# Minibinder design against a DUF86 domain-containing protein

Target sequence: MIDKDIIEAKFDIIERNLKFIEEYYKEKSAKEIERDYRDYQALKFSLFEIVEACIDIANHIISAKRFERAEEYSKMFLVLGKNNVISKELAEKLAKMARFRNFLIHRYGDVNAEYL

Starting binder sequence: MELLKKFSLNSEMLLVLVLAVQFVVVAKINLNGESSEQIIEAIKELEKLAKEVEKEIEEEEKKEKKKKKK

All structures and changes in affinity here come from computer models of the complex, not from measurement.

## The face of helix 1

Design 1 substitutes Met13Glu, Leu19Met and Lys51Glu in the starting binder, and predicted affinity is lower. No reliable binding arrangement emerges. Binder Met13 originally rests against the target's Tyr40, Leu43 and Leu47, a nonpolar patch that probably suits a carboxylate poorly. Reversing the charge at binder position 51, in helix 2, also forfeits a salt bridge to target Glu89. The starting binder remains the reference.

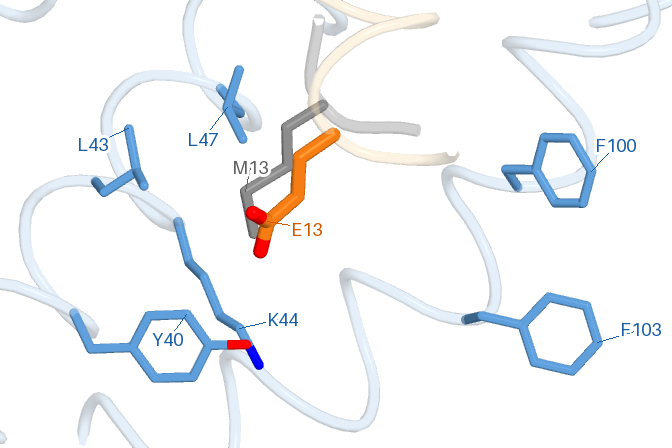
Met13Glu near target Tyr40, Leu43 and Leu47, with the old side chain gray, the new one orange and target residues blue. These views use one predicted model apiece and draw its polar contacts as dashes; the description keeps to bonds found in a majority of the models.

Design 2 carries Leu4Val, Leu19Met and Leu31Pro, with predicted affinity about the same. Binder Met19 lies against target Lys93 and Met97 just as leucine does, suggesting that either hydrophobic side chain serves. Binder Pro31 keeps target Ile2 but loses Ile7, and position 4 has no lasting contact either way. The reference is unchanged.

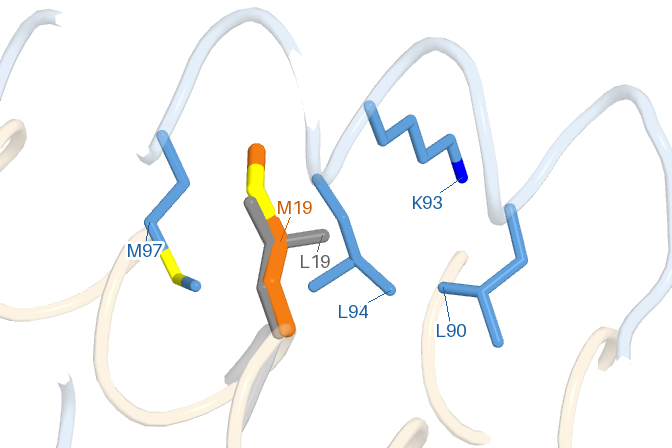
Leu19Met beside target Lys93 and Met97.

With Leu3Tyr and Val24Lys, design 3 has higher predicted affinity and becomes the reference. Tyr3, in the binder's opening loop, keeps leucine's contact with target Glu22. Binder Lys24 stays against target Phe11, as lysine's long hydrocarbon stem allows, but gives up Ile14. These contacts do not explain the gain.

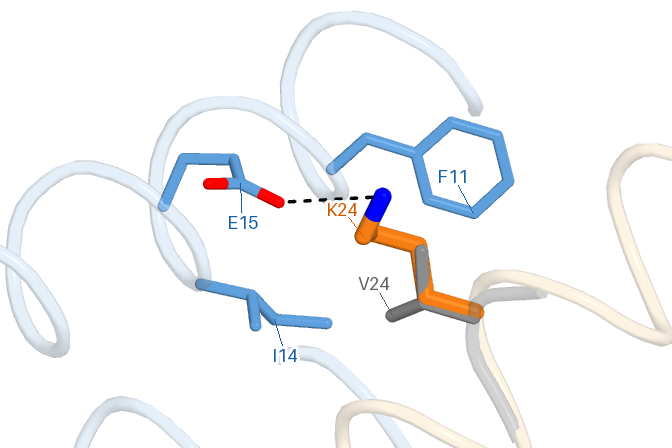
Val24Lys among target Phe11, Ile14 and Glu15.

Design 4 adds Leu9Ile, Leu31Val and Ala50Ile; predicted affinity is higher, and all three are kept. Binder Ile9 still meets target Leu43, and binder Val31 still meets target Ile2 and Ile7. In helix 2, Ile50 leans on target Lys93, which alanine only grazes. The extra nonpolar surface may help, though its effect is not isolated.

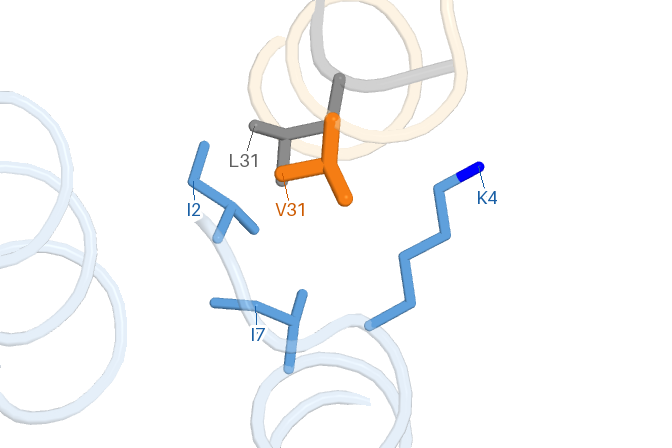
Leu31Val next to target Ile2, Lys4 and Ile7.

## Helix 1 and the target's Phe11 patch

Ala20Val, Ala27Phe and Asn30Met give design 5 a lower predicted affinity, and are dropped. Binder Val20 gains contact with target Ile50, Cys54 and Met97, while binder Phe27 extends beyond target Phe11 to Ile7 and Ile61. However, methionine loses the hydrogen bond from binder Asn30 to the backbone of target Val85. That loss, or crowding by the larger side chains, may outweigh the added contact.

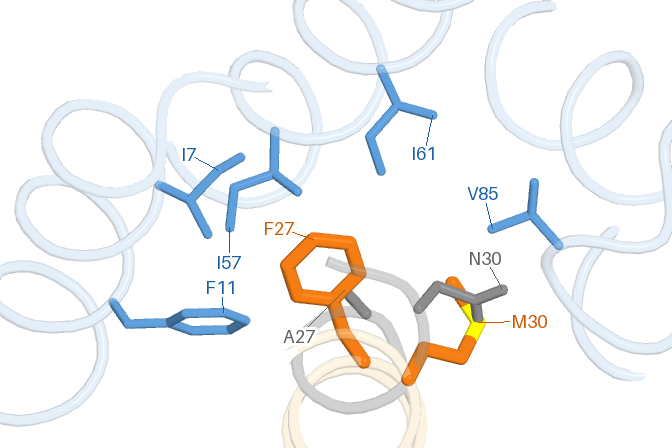
Ala27Phe and Asn30Met with target Ile7, Phe11, Ile61 and Val85.

Design 6 pairs Glu12Gln with Leu17Ser, and its predicted affinity is below the reference. Binder Gln12 picks up target Phe100. Binder Leu17 nestles among target Leu18, Ile21 and Leu47, whereas serine only brushes the first two. The binder also settles into a different position, which makes the cause hard to assign. Neither substitution is kept.

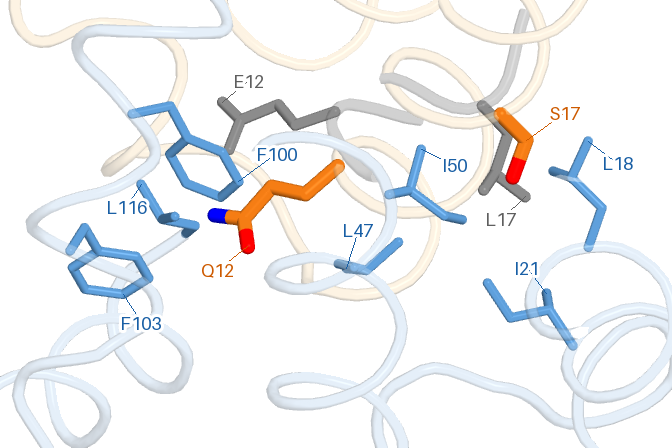
Leu17Ser and Glu12Gln with target Leu18, Ile21, Leu47 and Phe100.

For design 7, with Tyr3Leu, Ile9Val and Ala27Gly, predicted affinity is much lower. The complex cannot be modelled with confidence, and the reference stands. Leu3 merely restores the binder's starting residue. Valine shortens the side chain facing target Leu43, and glycine removes the methyl group against target Phe11 and may loosen helix 1.

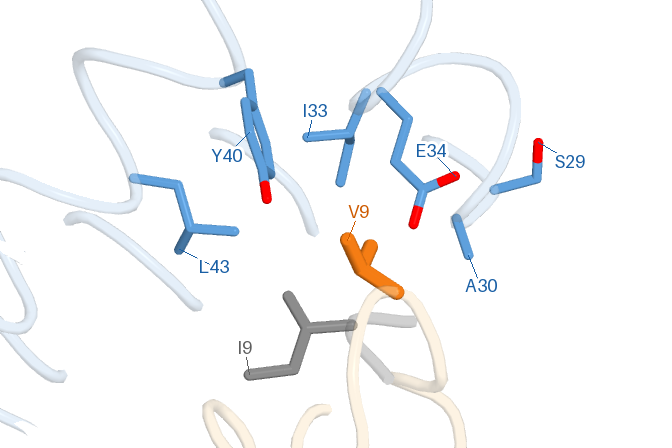
Ile9Val near target Ile33, Tyr40 and Leu43.

Design 8 tries Leu4Phe, Ile9Leu and Lys28Arg, leaving predicted affinity essentially level. Binder Arg28 keeps its contact with target Phe11 and adds a salt bridge to Glu8, but binder Leu9 loses target Leu43, and Phe4 finds no stable partner. Gain and loss may cancel. The reference stays.

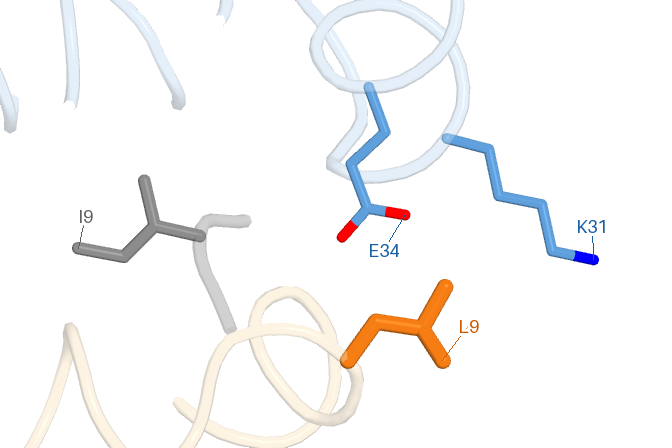
Ile9Leu near target Lys31 and Glu34, with the old binder overlaid on the new pose.

Design 9 introduces Glu2Asn, Val21Lys and Ala27Ile, and predicted affinity is higher. Binder Lys21 retains target Leu18 and forms a salt bridge with Glu22. Binder Ile27 reaches target Ile57 as well as Phe11, plausibly filling nonpolar space that alanine leaves open. Position 2 stays clear of the target. This design is the new reference.

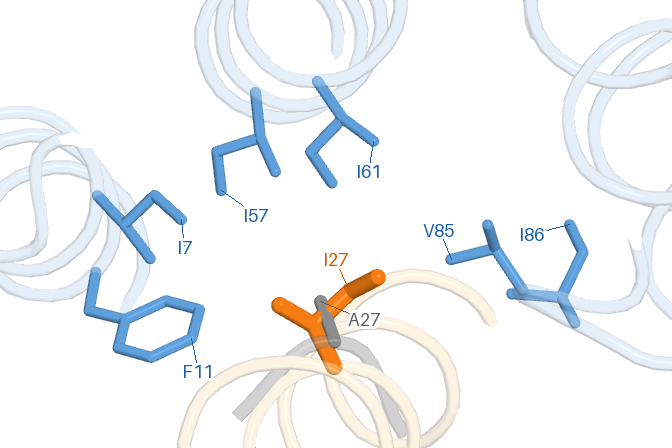
Ala27Ile with target Phe11, Ile57 and Ile61.

## The middle of helix 1 and the opening loop

Phe7Tyr, Leu17Gly and Phe23Arg together make predicted affinity much lower in design 10. The model finds no dependable fit, and none is kept. Binder Phe23 occupies a pocket of target Cys54, Ile57, Phe77, Leu80, Ile86 and Leu94, where burying arginine's charge is likely to be costly. Glycine may also weaken the helix, while tyrosine adds a hydroxyl to a loop residue lying against target Glu22.

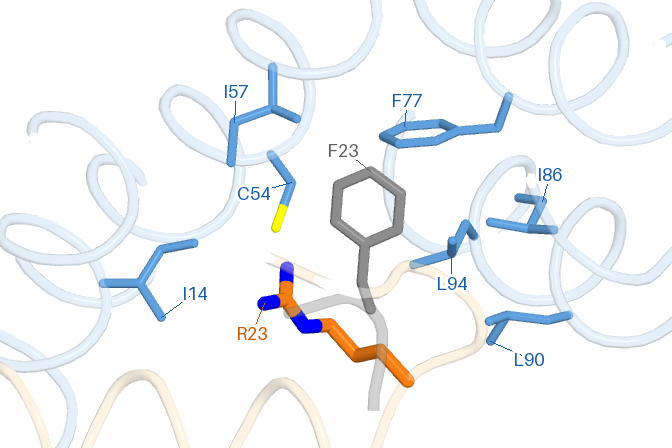
Phe23Arg overlaid on the earlier design's pose, among target Cys54, Ile57, Phe77 and Leu94.

Design 11 combines Leu17Ser, Ile29Lys and Lys66Arg, and takes over as the reference with higher predicted affinity. Binder Ser17 again gives up most of leucine's contact, and positions 29 and 66 have no consistent target partner. Elsewhere, binder Ile9 gains target Tyr40, and binder Met13 trades target Leu47 for Ile21. The small serine may let the helix reseat, but design 6 shows that its effect depends on the accompanying residues.

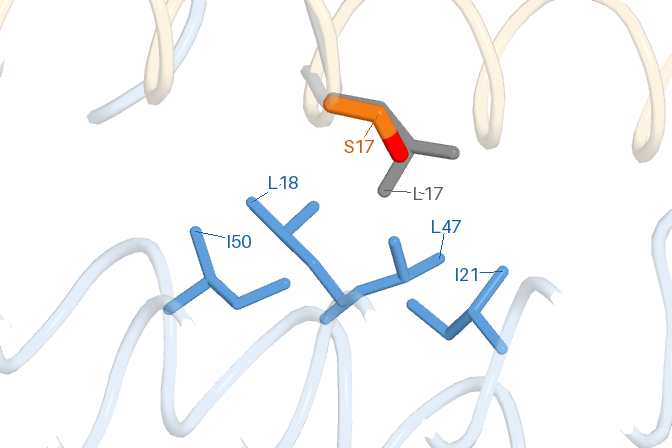
Leu17Ser facing target Leu18, Ile21 and Leu47.

In design 12, Tyr3Glu, Ser17Ala and Leu19Arg leave predicted affinity lower. Binder Arg19 keeps the contacts with target Lys93 and Met97 but brings a positive charge close to that lysine, a plausible penalty. Binder Ala17 only skims target Leu18 and Leu47, and Glu3 is unengaged. The binder moves, and its Asn10 loses a hydrogen bond to the backbone of target Lys28. The reference holds.

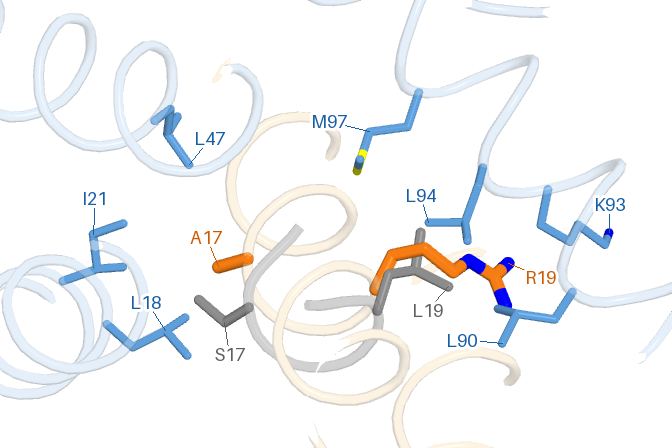
Leu19Arg and Ser17Ala with target Leu18, Leu47, Lys93 and Met97.

Design 13 makes Tyr3Phe, Ser17Arg and Asn30Asp, and predicted affinity is far below the reference. It yields no trustworthy complex and is set aside. Arginine puts a large charged group toward target Leu18 and Ile21. Aspartate, unlike asparagine, cannot donate a side-chain hydrogen bond, which may matter at the backbone of target Val85. Binder Tyr3 has no regular contact to lose.

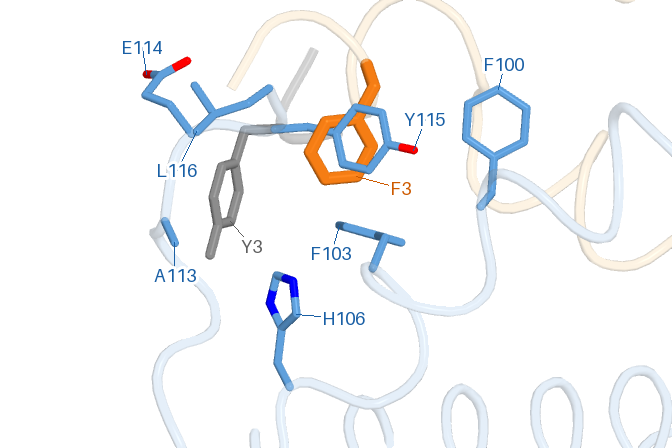
Tyr3Phe overlaid on the earlier design's pose, near target Phe100, Phe103 and Tyr115.

## The ends of helix 1 and the central pocket

With Glu12Lys, Lys28Gly and Asn32Gln, predicted affinity in design 14 is much lower. Binder Lys12 reaches target Phe100, and binder Gln32 exchanges contact with target Lys4 for a hydrogen bond to Glu8. Glycine, however, loses nearly all of binder Lys28's contact with target Phe11, and the binder is displaced. Since arginine is tolerated at position 28, a long side chain may be what matters. The reference is retained.

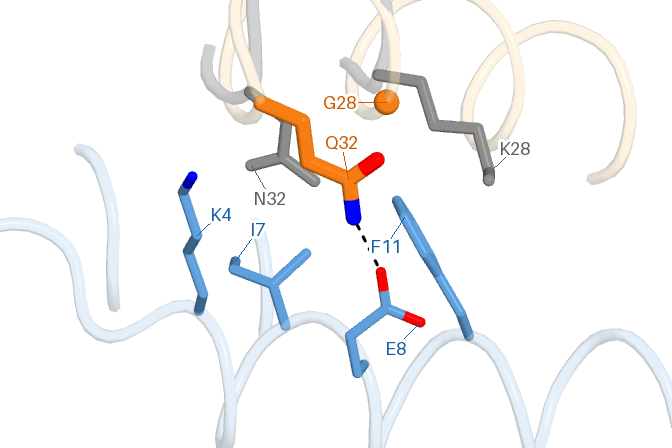
Asn32Gln and Lys28Gly with target Lys4, Glu8 and Phe11.

Design 15 brings in Asn10Lys and Phe23Trp. Predicted affinity is higher, and both pass into the reference. Binder Asn10 hydrogen-bonds to the backbone of target Lys28 and Ala30; the longer lysine bonds to that of Tyr25, Lys26 and Lys28. Binder Trp23 keeps all of phenylalanine's pocket contacts and adds target Ala58. A fuller pocket and a better anchor on the backbone could each contribute.

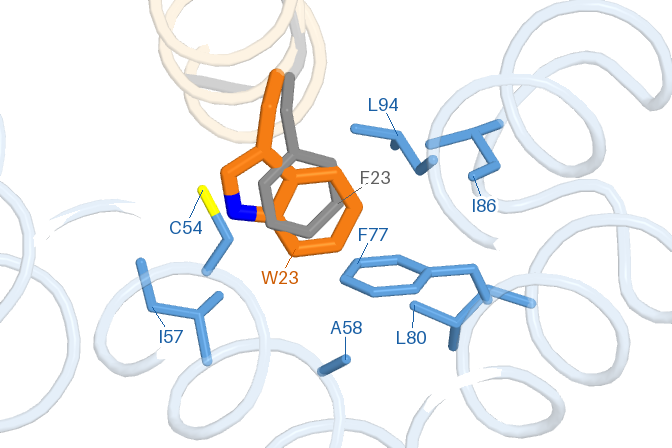
Phe23Trp among target Cys54, Ala58, Phe77 and Leu94.

Lys5Glu, Glu12Gln and Asn32Leu produce no clear change in predicted affinity in design 16. The binder's loop residue 5 swaps a salt bridge with target Glu34 for contact with Phe103, and its Gln12 meets target Phe100. Binder Leu32 adds target Ile7 but loses a hydrogen bond to Lys4. These exchanges seem to balance, and none is adopted.

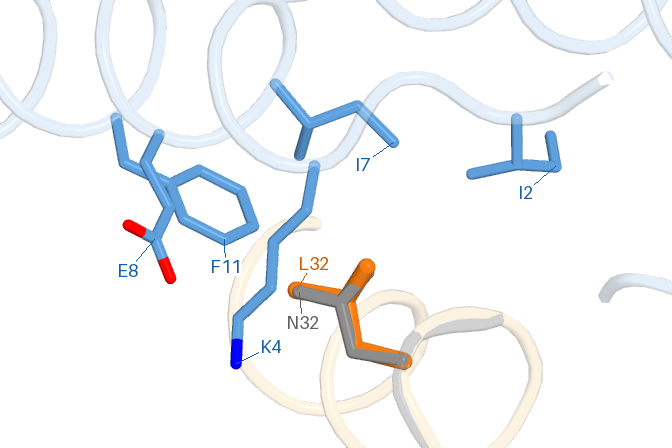
Asn32Leu beside target Lys4 and Ile7.

Design 17 changes Ile9His and Met13Leu, and has much lower predicted affinity. Its placement on the target is uncertain, and the reference remains. Binder Ile9 fits among target Ile33, Glu34, Tyr40 and Leu43, with binder Met13 alongside on target Ile21, Tyr25 and Leu43. A polar ring and a branched replacement for flexible methionine may both suit this mostly nonpolar surface poorly.

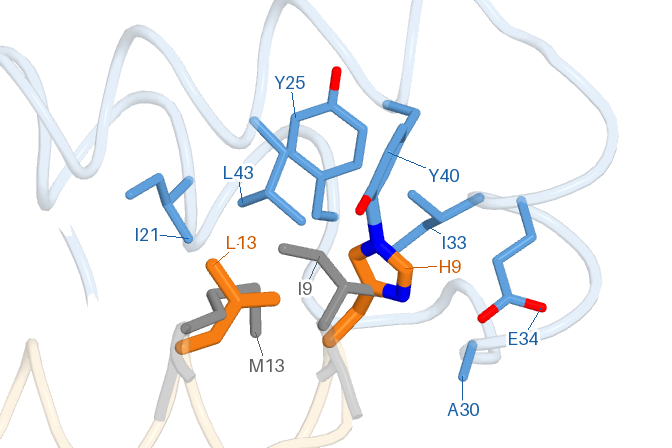
Ile9His and Met13Leu with target Ile21, Tyr25, Ile33, Tyr40 and Leu43.

For design 18, Leu15Phe, Asn32Leu and Lys51Glu result in lower predicted affinity and are not kept. Binder Phe15 gains target Lys96 and Met97, while Leu32 repeats the exchange seen in design 16. Binder Glu51 loses lysine's faint contact with target Glu89. Repulsion between the two acids is conceivable, but the contacts offer no clear explanation.

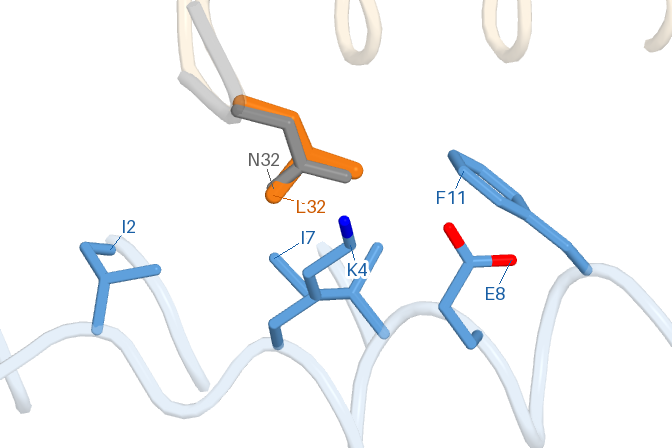
Asn32Leu near target Ile2, Lys4 and Ile7.

Design 19 carries Lys10Ala, Ala20Met and Ile27Val; predicted affinity is much lower, and the reference is kept. No convincing complex forms in the model. Alanine cannot make binder Lys10's hydrogen bonds, and valine offers less surface to target Phe11 and Ile57. Methionine may overfill the space by target Ile14, Ile50 and Cys54, where valine also accompanies a loss in design 5.

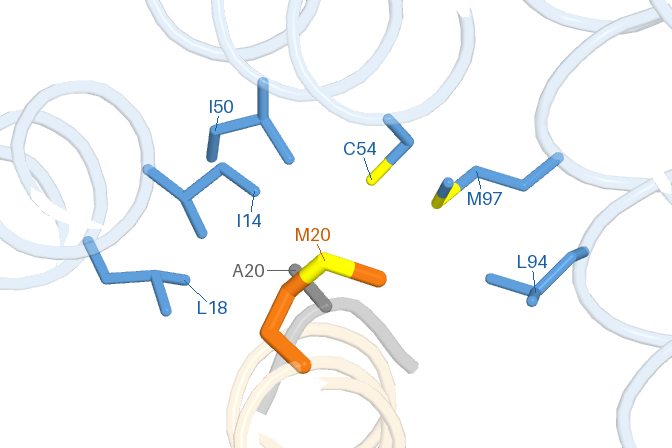
Ala20Met facing target Ile14, Ile50 and Cys54.

## The whole interface

Design 15 is the best overall, with a confidently modelled interface and much higher predicted affinity than the starting binder.

Its sequence: MNYLKKFSIKSEMLLVSVLAKQWKVVIKKNVNGESSEQIIEAIKELEKLIKEVEKEIEEEEKKEKRKKKK

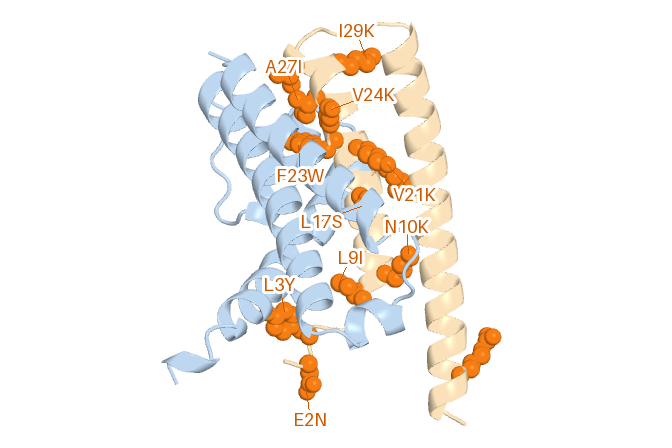
The final complex, with the target pale blue, the binder pale orange and side chains that differ from the start as orange spheres.

Because substitutions come in groups, preferences at single positions are inferences. The predictions favor a binder whose first helix presents a long hydrophobic face. A large aromatic at position 23 fills the target pocket around Cys54, Phe77 and Leu94. Binder Ile9 and Met13 cover the target's Ile21, Tyr40 and Leu43 surface, binder Val16 and Leu19 meet target Met97, and binder Ile27, Lys24 and Lys28 surround target Phe11. Small residues suit position 20 and, in the final setting, position 17.

Among polar contacts, the predictions favor binder Lys10 and Asn30 bonding to the target backbone, with salt bridges from binder Lys5, Lys24 and Glu54 to target Glu34, Glu15 and Lys93 respectively. They disfavor charged or polar groups at binder positions 9, 13 and 23, arginine at 17 or 19, added bulk at 20, and glycine in helix 1.